Editing a nanobody against a Zobellia DUF1579 protein

Our target is a DUF1579 domain-containing protein from Zobellia: MLLVFLCAFGASAQETNVDQAAGLKRYIGEWVSTVSPESNEVGAQPDIKMVNVPKMEGTALQVEVFQFRNNAYVSILVELINHDVTTNKIVALGQNEKGESFSGTGSFSDKDHWLMTDHDFNGKHTQTVSFQFFSDNEVYLEGKDNTGKILWKTRYVKK

Our starting binder is this nanobody, numbered sequentially along the chain: QLQLQESGPGLVKPSETLSLTCTVSGGSVTSRRALLGWIRQPPGKGLEWIGDIDYERSTNYNPSLENRVTISVDTSKNQFSLKLSSVTAADTAVYYCARSDYLVPIGDPEEVRGQGTLVTVSS

The predicted pose of the binder on its target:
Amino acid sequence: MLLVFLCAFGASAQETNVDQAAGLKRYIGEWVSTVSPESNEVGAQPDIKMVNVPKMEGTALQVEVFQFRNNAYVSILVELINHDVTTNKIVALGQNEKGESFSGTGSFSDKDHWLMTDHDFNGKHTQTVSFQFFSDNEVYLEGKDNTGKILWKTRYVKK
Amino acid sequence: QLQLQESGPGLVKPSETLSLTCTVSGGSVTSRRALLGWIRQPPGKGLEWIGDIDYERSTNYNPSLENRVTISVDTSKNQFSLKLSSVTAADTAVYYCARSDYLVPIGDPEEVRGQGTLVTVSS
Repeated sequence: MLLVFLCAFGASAQETNVDQAAGLKRYIGEWVSTVSPESNEVGAQPDIKMVNVPKMEGTALQVEVFQFRNNAYVSILVELINHDVTTNKIVALGQNEKGESFSGTGSFSDKDHWLMTDHDFNGKHTQTVSFQFFSDNEVYLEGKDNTGKILWKTRYVKK
Repeated sequence: QLQLQESGPGLVKPSETLSLTCTVSGGSVTSRRALLGWIRQPPGKGLEWIGDIDYERSTNYNPSLENRVTISVDTSKNQFSLKLSSVTAADTAVYYCARSDYLVPIGDPEEVRGQGTLVTVSS
């Protein structure tokens, strides 16, 4: 198999017409997970809330994720996610509540599908995150390890 | 306190179906935050993820095993199970059930694992 053949396929993959910045702008807003049956009271609170605030006129997002614990939302994740014009990719830097930091890179493969690959600061792959928009108001997120095991998943609806 | 316990035959003949059950206590198999899974460790090898199932009965299987794996939940007994068909000697391993209650999009999930049960495939 010729190396030139593999390079030609790589070049063809770079011809996607997906607007990365426009894709990222769909992620703006306040999102809540579907209501848990453990919270099946009148006025039950979603388990997870995600607040994505636009910066730099929407080419960057400040993301904060909250988990409902003990009758309050506790911040569990912060990150900055942005469109890098020099690479035309989505890049991220974040930290969880345990103080563990990560970086991510990825892109939209079409309007509704976005994939990010995350590493810790020792260079170890930690997860691959897939995003699937079912509409402008509903997105499904799923984190997997390098064997394909689901580490976490959350279905969000926009508030 | 959440605990998991594997049960099932320790010896299975080649070409037959390996069947294991995991009993969950101190928590529910129907929790919407639960991913219920199976992993195994063949002798002298690392852990291998087999698959998992959520409360909506959506399954995700290791691609190398997916044609032979079925994971199911019995809510009345607060149990979930593994079936692995057409076993060979390569399926000899310690099998663990596990539950992850991790909804957050970062890091290694917090996981509760059973003690493990050795299953030997031998004629």

Every structure and every verdict on binding here comes from prediction, and none has been measured.

If we make R33→Y/L35→F/P105→G, the binder is predicted to bind better. In CDR1, R33 only grazes target D47 and Q67, whereas tyrosine lies against D47 and hydrogen bonds to it. Phenylalanine at 35 keeps leucine's contact with target I150 and extends to W152 and K153. In CDR3, glycine trades proline's packing for backbone hydrogen bonds to target Q127 and W152. Any of the three could be responsible, and all go forward into the running best.

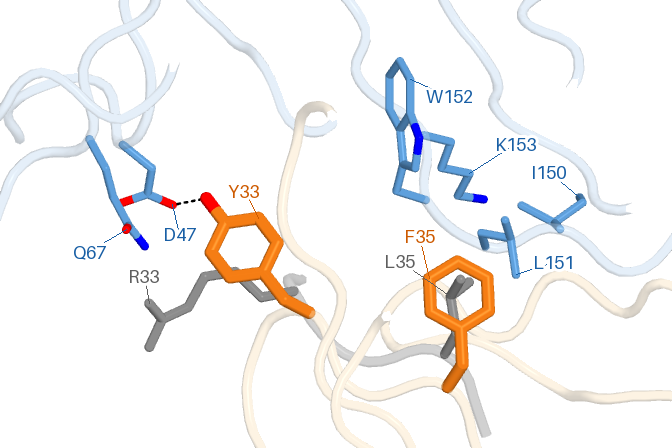
L35→F and R33→Y near target D47 and I150 to K153, with old side chains gray, new ones orange and target residues blue. The close-ups each come from a single predicted structure, whose polar contacts are dashed; the text goes by what most predictions agree on, which may be fewer bonds.

The S31→A/Y55→H/S100→T variant looks, in the prediction, like a better binder than the running best. Binder positions 31 and 55 have no stable contact before or after, and T100 in CDR3 just brushes target K149. Elsewhere, binder Y33 picks up target I48 and F35 picks up L151, while other contacts go, including the salt bridge from binder E111 to K149. The contacts offer no clear explanation, but we keep all three edits.

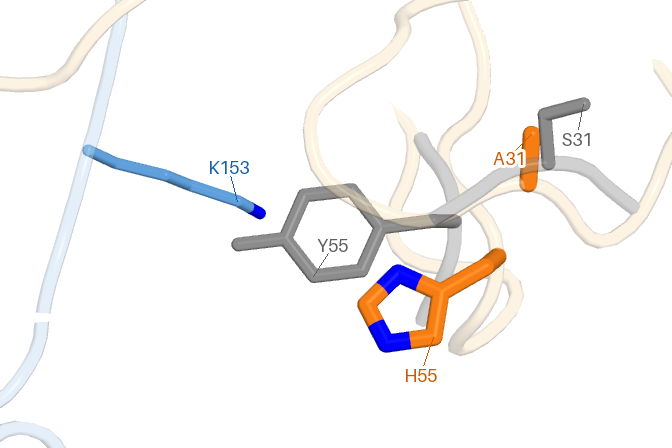
Y55→H and S31→A, shown with target K153.

If the binder undergoes Y102→N/D108→E/P109→L, all in CDR3, its complex is expected to form much less readily. Y102 rests on target L151 and W152, but the smaller asparagine keeps only W152, and leucine at 109 hardly reaches L151, where proline sits snugly. Glutamate at 108 gains a backbone hydrogen bond to target E100, yet still puts like charges together. A looser hold on L151 may be part of the cost.

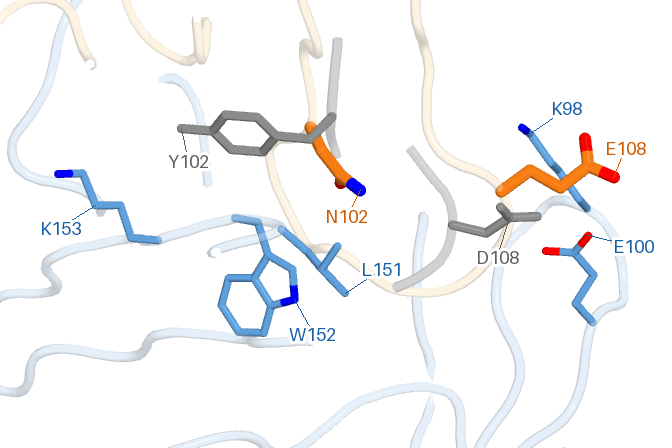
Y102→N and D108→E beside target K98, E100, L151 and W152.

Y33→H/V104→Y/P109→W likely disfavors complex formation, and strongly. Histidine at 33 leaves target D47 for V35. Binder V104 nestles among target I48, W152 and T154, while tyrosine retains only I48. Tryptophan at 109 does spread over target Q127, L151 and W152, but the binder shifts and its N60 loses a hydrogen bond to target G148. Perhaps the larger rings cannot fit the earlier arrangement.

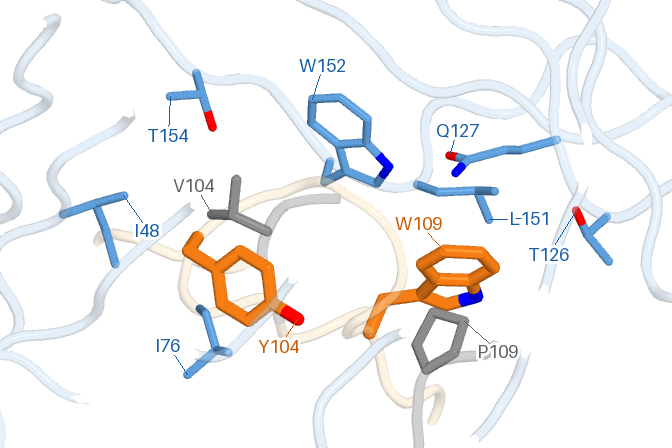
V104→Y and P109→W with target I48, Q127, L151, W152 and T154.

With F35→L/L103→S/G105→P, the binder is predicted to bind far worse. The edits remove the ring covering target I150 through K153, make lightly engaged position 103 polar, and stiffen the backbone where glycine bonds to target Q127. The variant cannot be placed reliably on the target, so we have no new contacts to read.

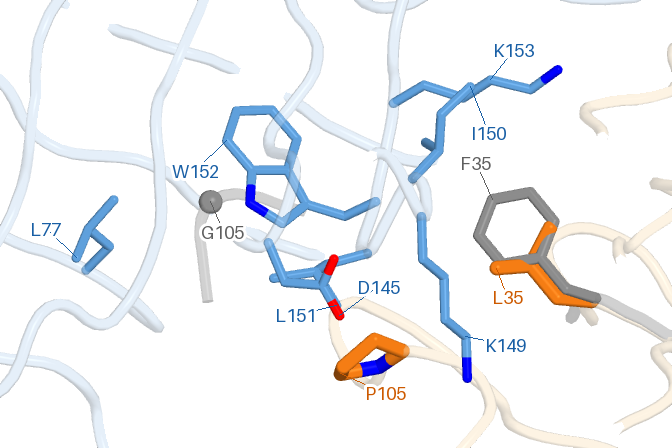
F35→L and G105→P laid onto the earlier pose, near target L77 and K149 to K153.

The F35→T/N60→I/V104→W variant is modelled as a far worse binder than the running best, again without a dependable structure. Threonine offers much less surface than the F35 ring. In CDR2, N60 hydrogen bonds to the backbone of target G148, which an isoleucine side chain cannot do. Tryptophan may also be too large for valine's place beside target I48.

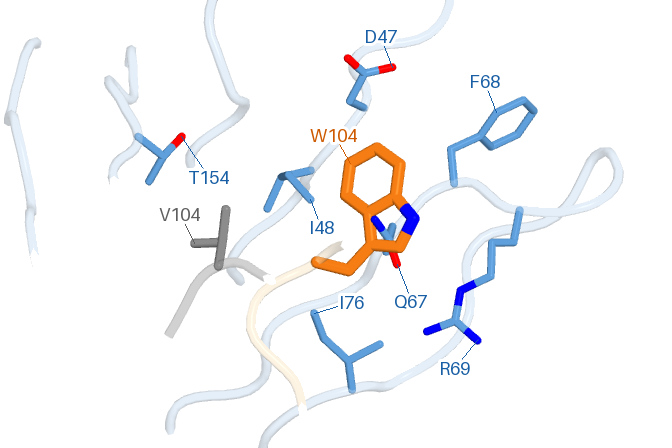
V104→W laid onto the earlier pose, among target I48, Q67, R69, I76 and T154.

After N60→L/Y102→M/E110→D, we expect the complex to form much less readily. Leucine also lacks the amide that reaches target G148, and methionine replaces the flat ring on target L151 and W152 with a flexible chain. Binder E110 only skims target K98, making that edit a less obvious suspect. With no trustworthy placement for the variant, these remain inferences.

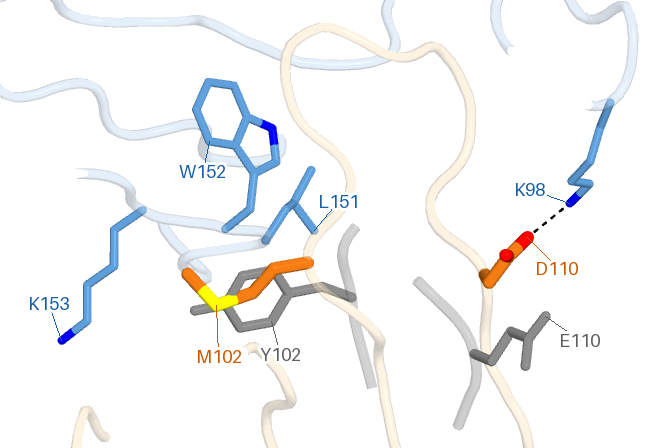
Y102→M and E110→D with target K98, L151, W152 and K153.

Y33→N/H55→Y/G105→P likely works heavily against complex formation. Asparagine at 33 scarcely reaches target D47, tyrosine's hydrogen bond partner, while the restored Y55 finds target V35. Proline at 105 contacts target W152 and moves the backbone hydrogen bond there from Q127. Its neighbor V104 comes away from target W152 and T154, which suggests that CDR3 is seated less well.

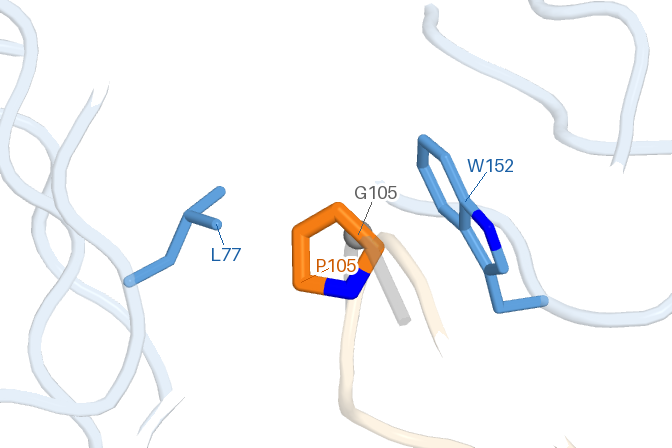
G105→P next to target L77 and W152.

If R32→L/S58→N is made, predicted binding is worse. R32 in CDR1 forms a salt bridge with target D47, and leucine exchanges that for packing against target V35 and S36. Position 58 in CDR2 stays at the fringe of target K153 either way. The lost charge pair seems the likelier cause, although the edits are not tested apart.

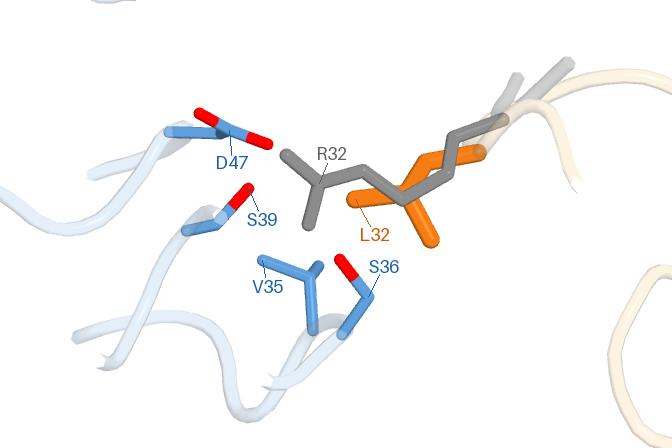
R32→L with target V35, S36, S39 and D47.

The Y102→H/V104→F variant looks, by computation, like a much worse binder than the running best. Histidine keeps the contacts with target L151 and W152. Phenylalanine keeps target I48 and W152 and swaps T154 for V65 and Y156. But the binder moves, and its P109 leaves target L151. As before, a ring at 104 may need room that comes at the expense of the surrounding fit.

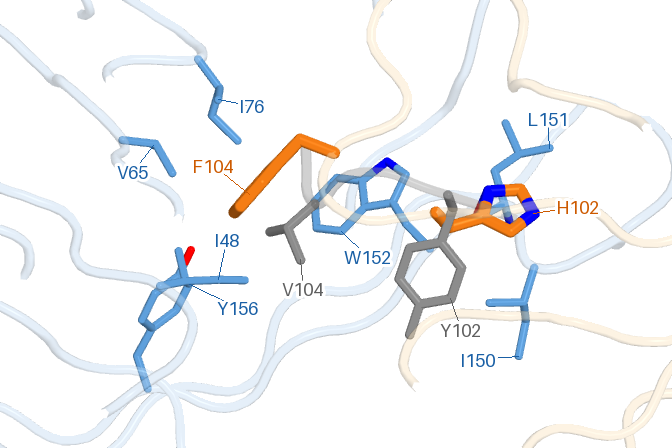
V104→F and Y102→H amid target I48, V65, L151, W152 and Y156.

If the binder undergoes Y33→N/G105→P/I106→V, its complex is predicted to form less readily. This time asparagine keeps the hydrogen bond to target D47, though without tyrosine's packing. Proline retains the bond to target Q127, adds one to W152 and lies against V65, L77 and W152, while residue 106 moves from target N96 to L77. That sounds attractive, so the contacts do not readily explain the result.

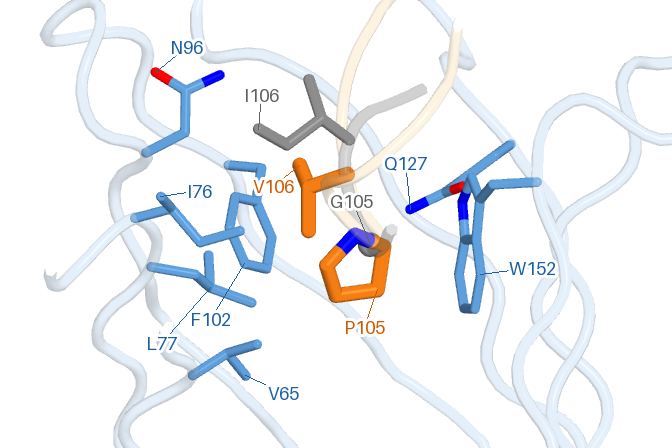
G105→P and I106→V near target V65, L77, N96, Q127 and W152.

L103→I/E111→I likely favors complex formation. Isoleucine at 103 has the same glancing contacts as leucine, with target Q67, R69, I76, E97 and W152, and position 111 gives up its faint contact with target K149. The gains appear elsewhere: K149 now takes a salt bridge from binder D52 and a hydrogen bond from binder T100, and binder I106 meets target K98. Removing the glutamate may free K149 for other partners, or the branched side chains may adjust CDR3. Both edits join the running best.

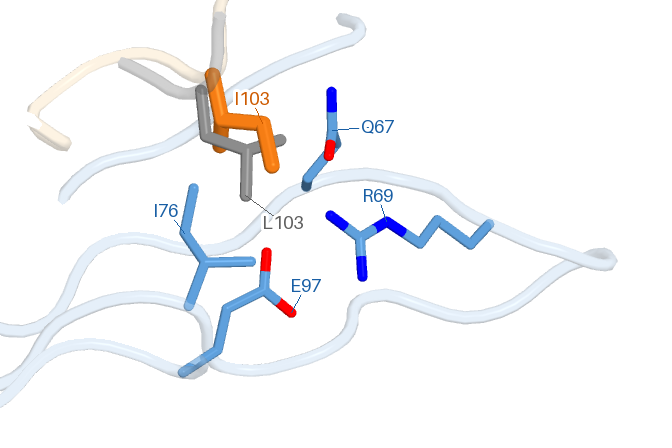
L103→I with target Q67, R69, I76 and E97.

Make T100→E/Y102→W, and the binder is expected to bind far worse. A glutamate near target K149 might promise a salt bridge, but it replaces a threonine already bonded there, and binder D52 already supplies a negative charge. Tryptophan may overfill tyrosine's place on target L151 and W152. No reliable structure emerges to check either idea.

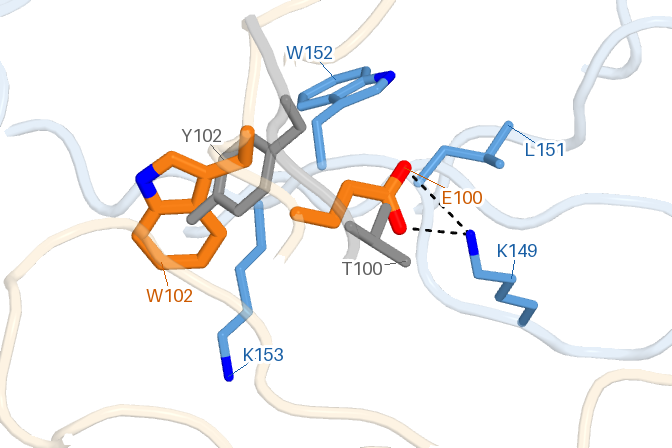
Y102→W and T100→E beside target K149, L151, W152 and K153.

The I103→L/G105→P/I106→T variant comes out of the prediction as a much worse binder than the running best, with no convincing placement. Leucine at 103 is tolerated in earlier designs, so suspicion falls more on the other edits. Proline restricts the backbone that meets target Q127, and threonine offers less nonpolar surface where isoleucine leans on target N96 and K98.

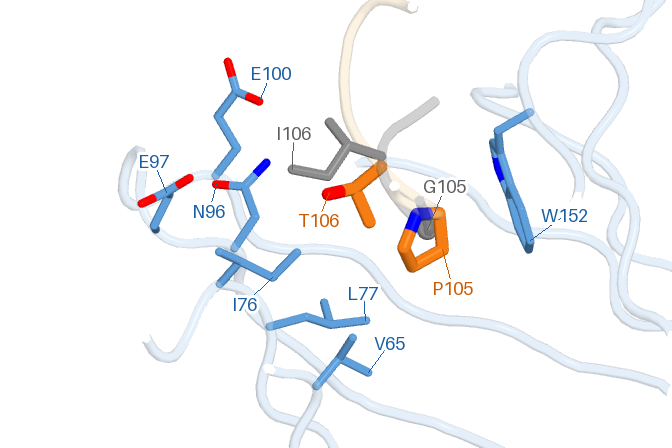
I106→T and G105→P with target V65, L77, N96, E100 and W152.

With A31→S/I103→S, the modelled complex forms much less readily. Position 31 has no lasting contact in either form, and serine at 103 loses even isoleucine's light ones. Binder T100 also loses its hydrogen bond to target K149, and binder I106 and D108 let go of target K98. A hydrophobic residue at 103 may therefore help shape CDR3, despite touching the target so little.

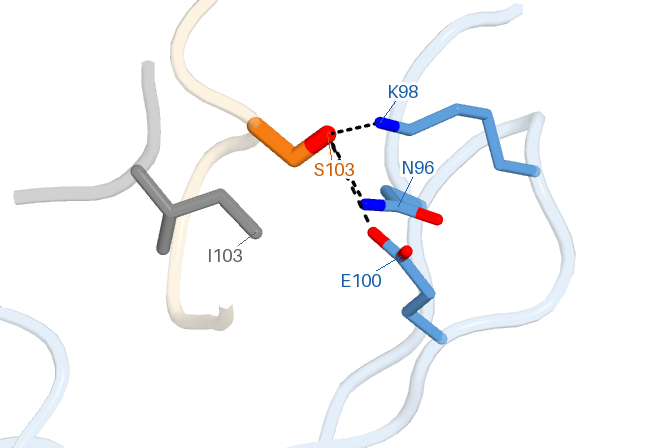
I103→S, with the old binder laid onto the new pose, near target N96, K98 and E100.

Y33→R/G105→I/I106→W likely disfavors complex formation. Arginine replaces the hydrogen bond to target D47 with a salt bridge. Isoleucine trades glycine's backbone bond for packing against target V65, I76 and L77, and tryptophan leaves target N96 and K98 for a broad patch including F102 and T126. Meanwhile binder F35 and Y102 both lose target L151, and binder T100 loses its bond to K149. The new surface apparently fails to repay those losses.

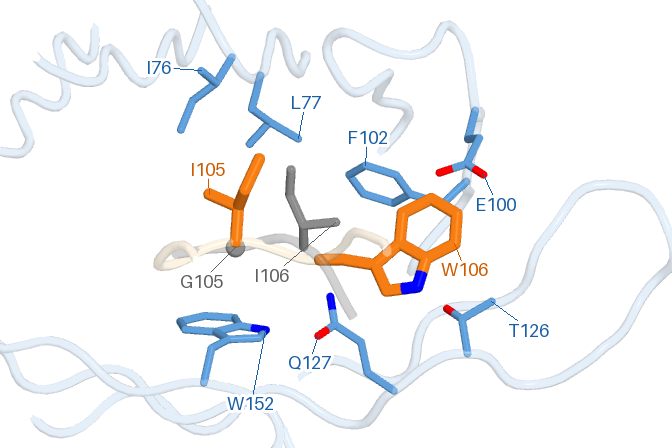
I106→W and G105→I among target I76, L77, E100, F102, T126 and Q127.

If we make D54→Q/D108→Y, the binder is predicted to bind far worse. Neutral glutamine cannot preserve the salt bridge from D54, in CDR2, to target K153. Tyrosine at 108 removes a like charge near target E100, but brings bulk to a position whose backbone bonds to target K98. The variant has no dependable structure, and either edit could be to blame.

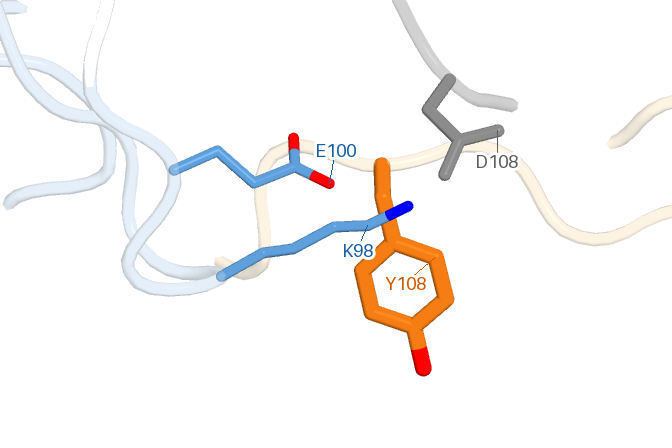
D108→Y laid onto the earlier pose, beside target K98 and E100.

The best design overall thus carries S31→A/R33→Y/L35→F/Y55→H/S100→T/L103→I/P105→G/E111→I. It is predicted to bind far better than the start, and its interface is modelled with confidence.

Here is its sequence: QLQLQESGPGLVKPSETLSLTCTVSGGSVTARYAFLGWIRQPPGKGLEWIGDIDHERSTNYNPSLENRVTISVDTSKNQFSLKLSSVTAADTAVYYCARTDYIVGIGDPEIVRGQGTLVTVSS

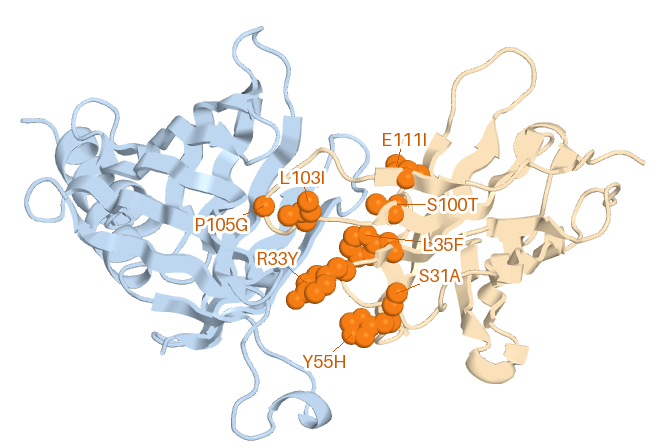
The whole final complex, with the target pale blue, the binder pale orange and side chains that differ from the start as orange spheres.

So what does this target want? Because the edits come in groups, our reading of each position is an inference. The predictions favor a binder that covers the target's loop and strand from T147 to T154. Binder F35 and Y102 lay aromatic rings on target L151 and W152, P109 adds to the cover on L151, and a compact V104 fits among target I48, W152 and T154. Framework W49 rests on the target loop.

Around that patch, they favor matched polar partners: binder D54 for target K153, binder D52 and T100 for target K149, the binder's N60 amide for the backbone of target G148, and binder Y33 for target D47, with arginine kept at 32. In CDR3 they prefer isoleucine at 103 and 106, glycine at 105 bonding to target Q127, and aspartate at 108, despite the like charge nearby.

The predictions argue against aromatic bulk at 104, proline at 105, serine at 103, and replacing F35, N60 or Y102. Above all, they favor preserving the fit around target K149 to K153 over reaching for new surface with larger side chains.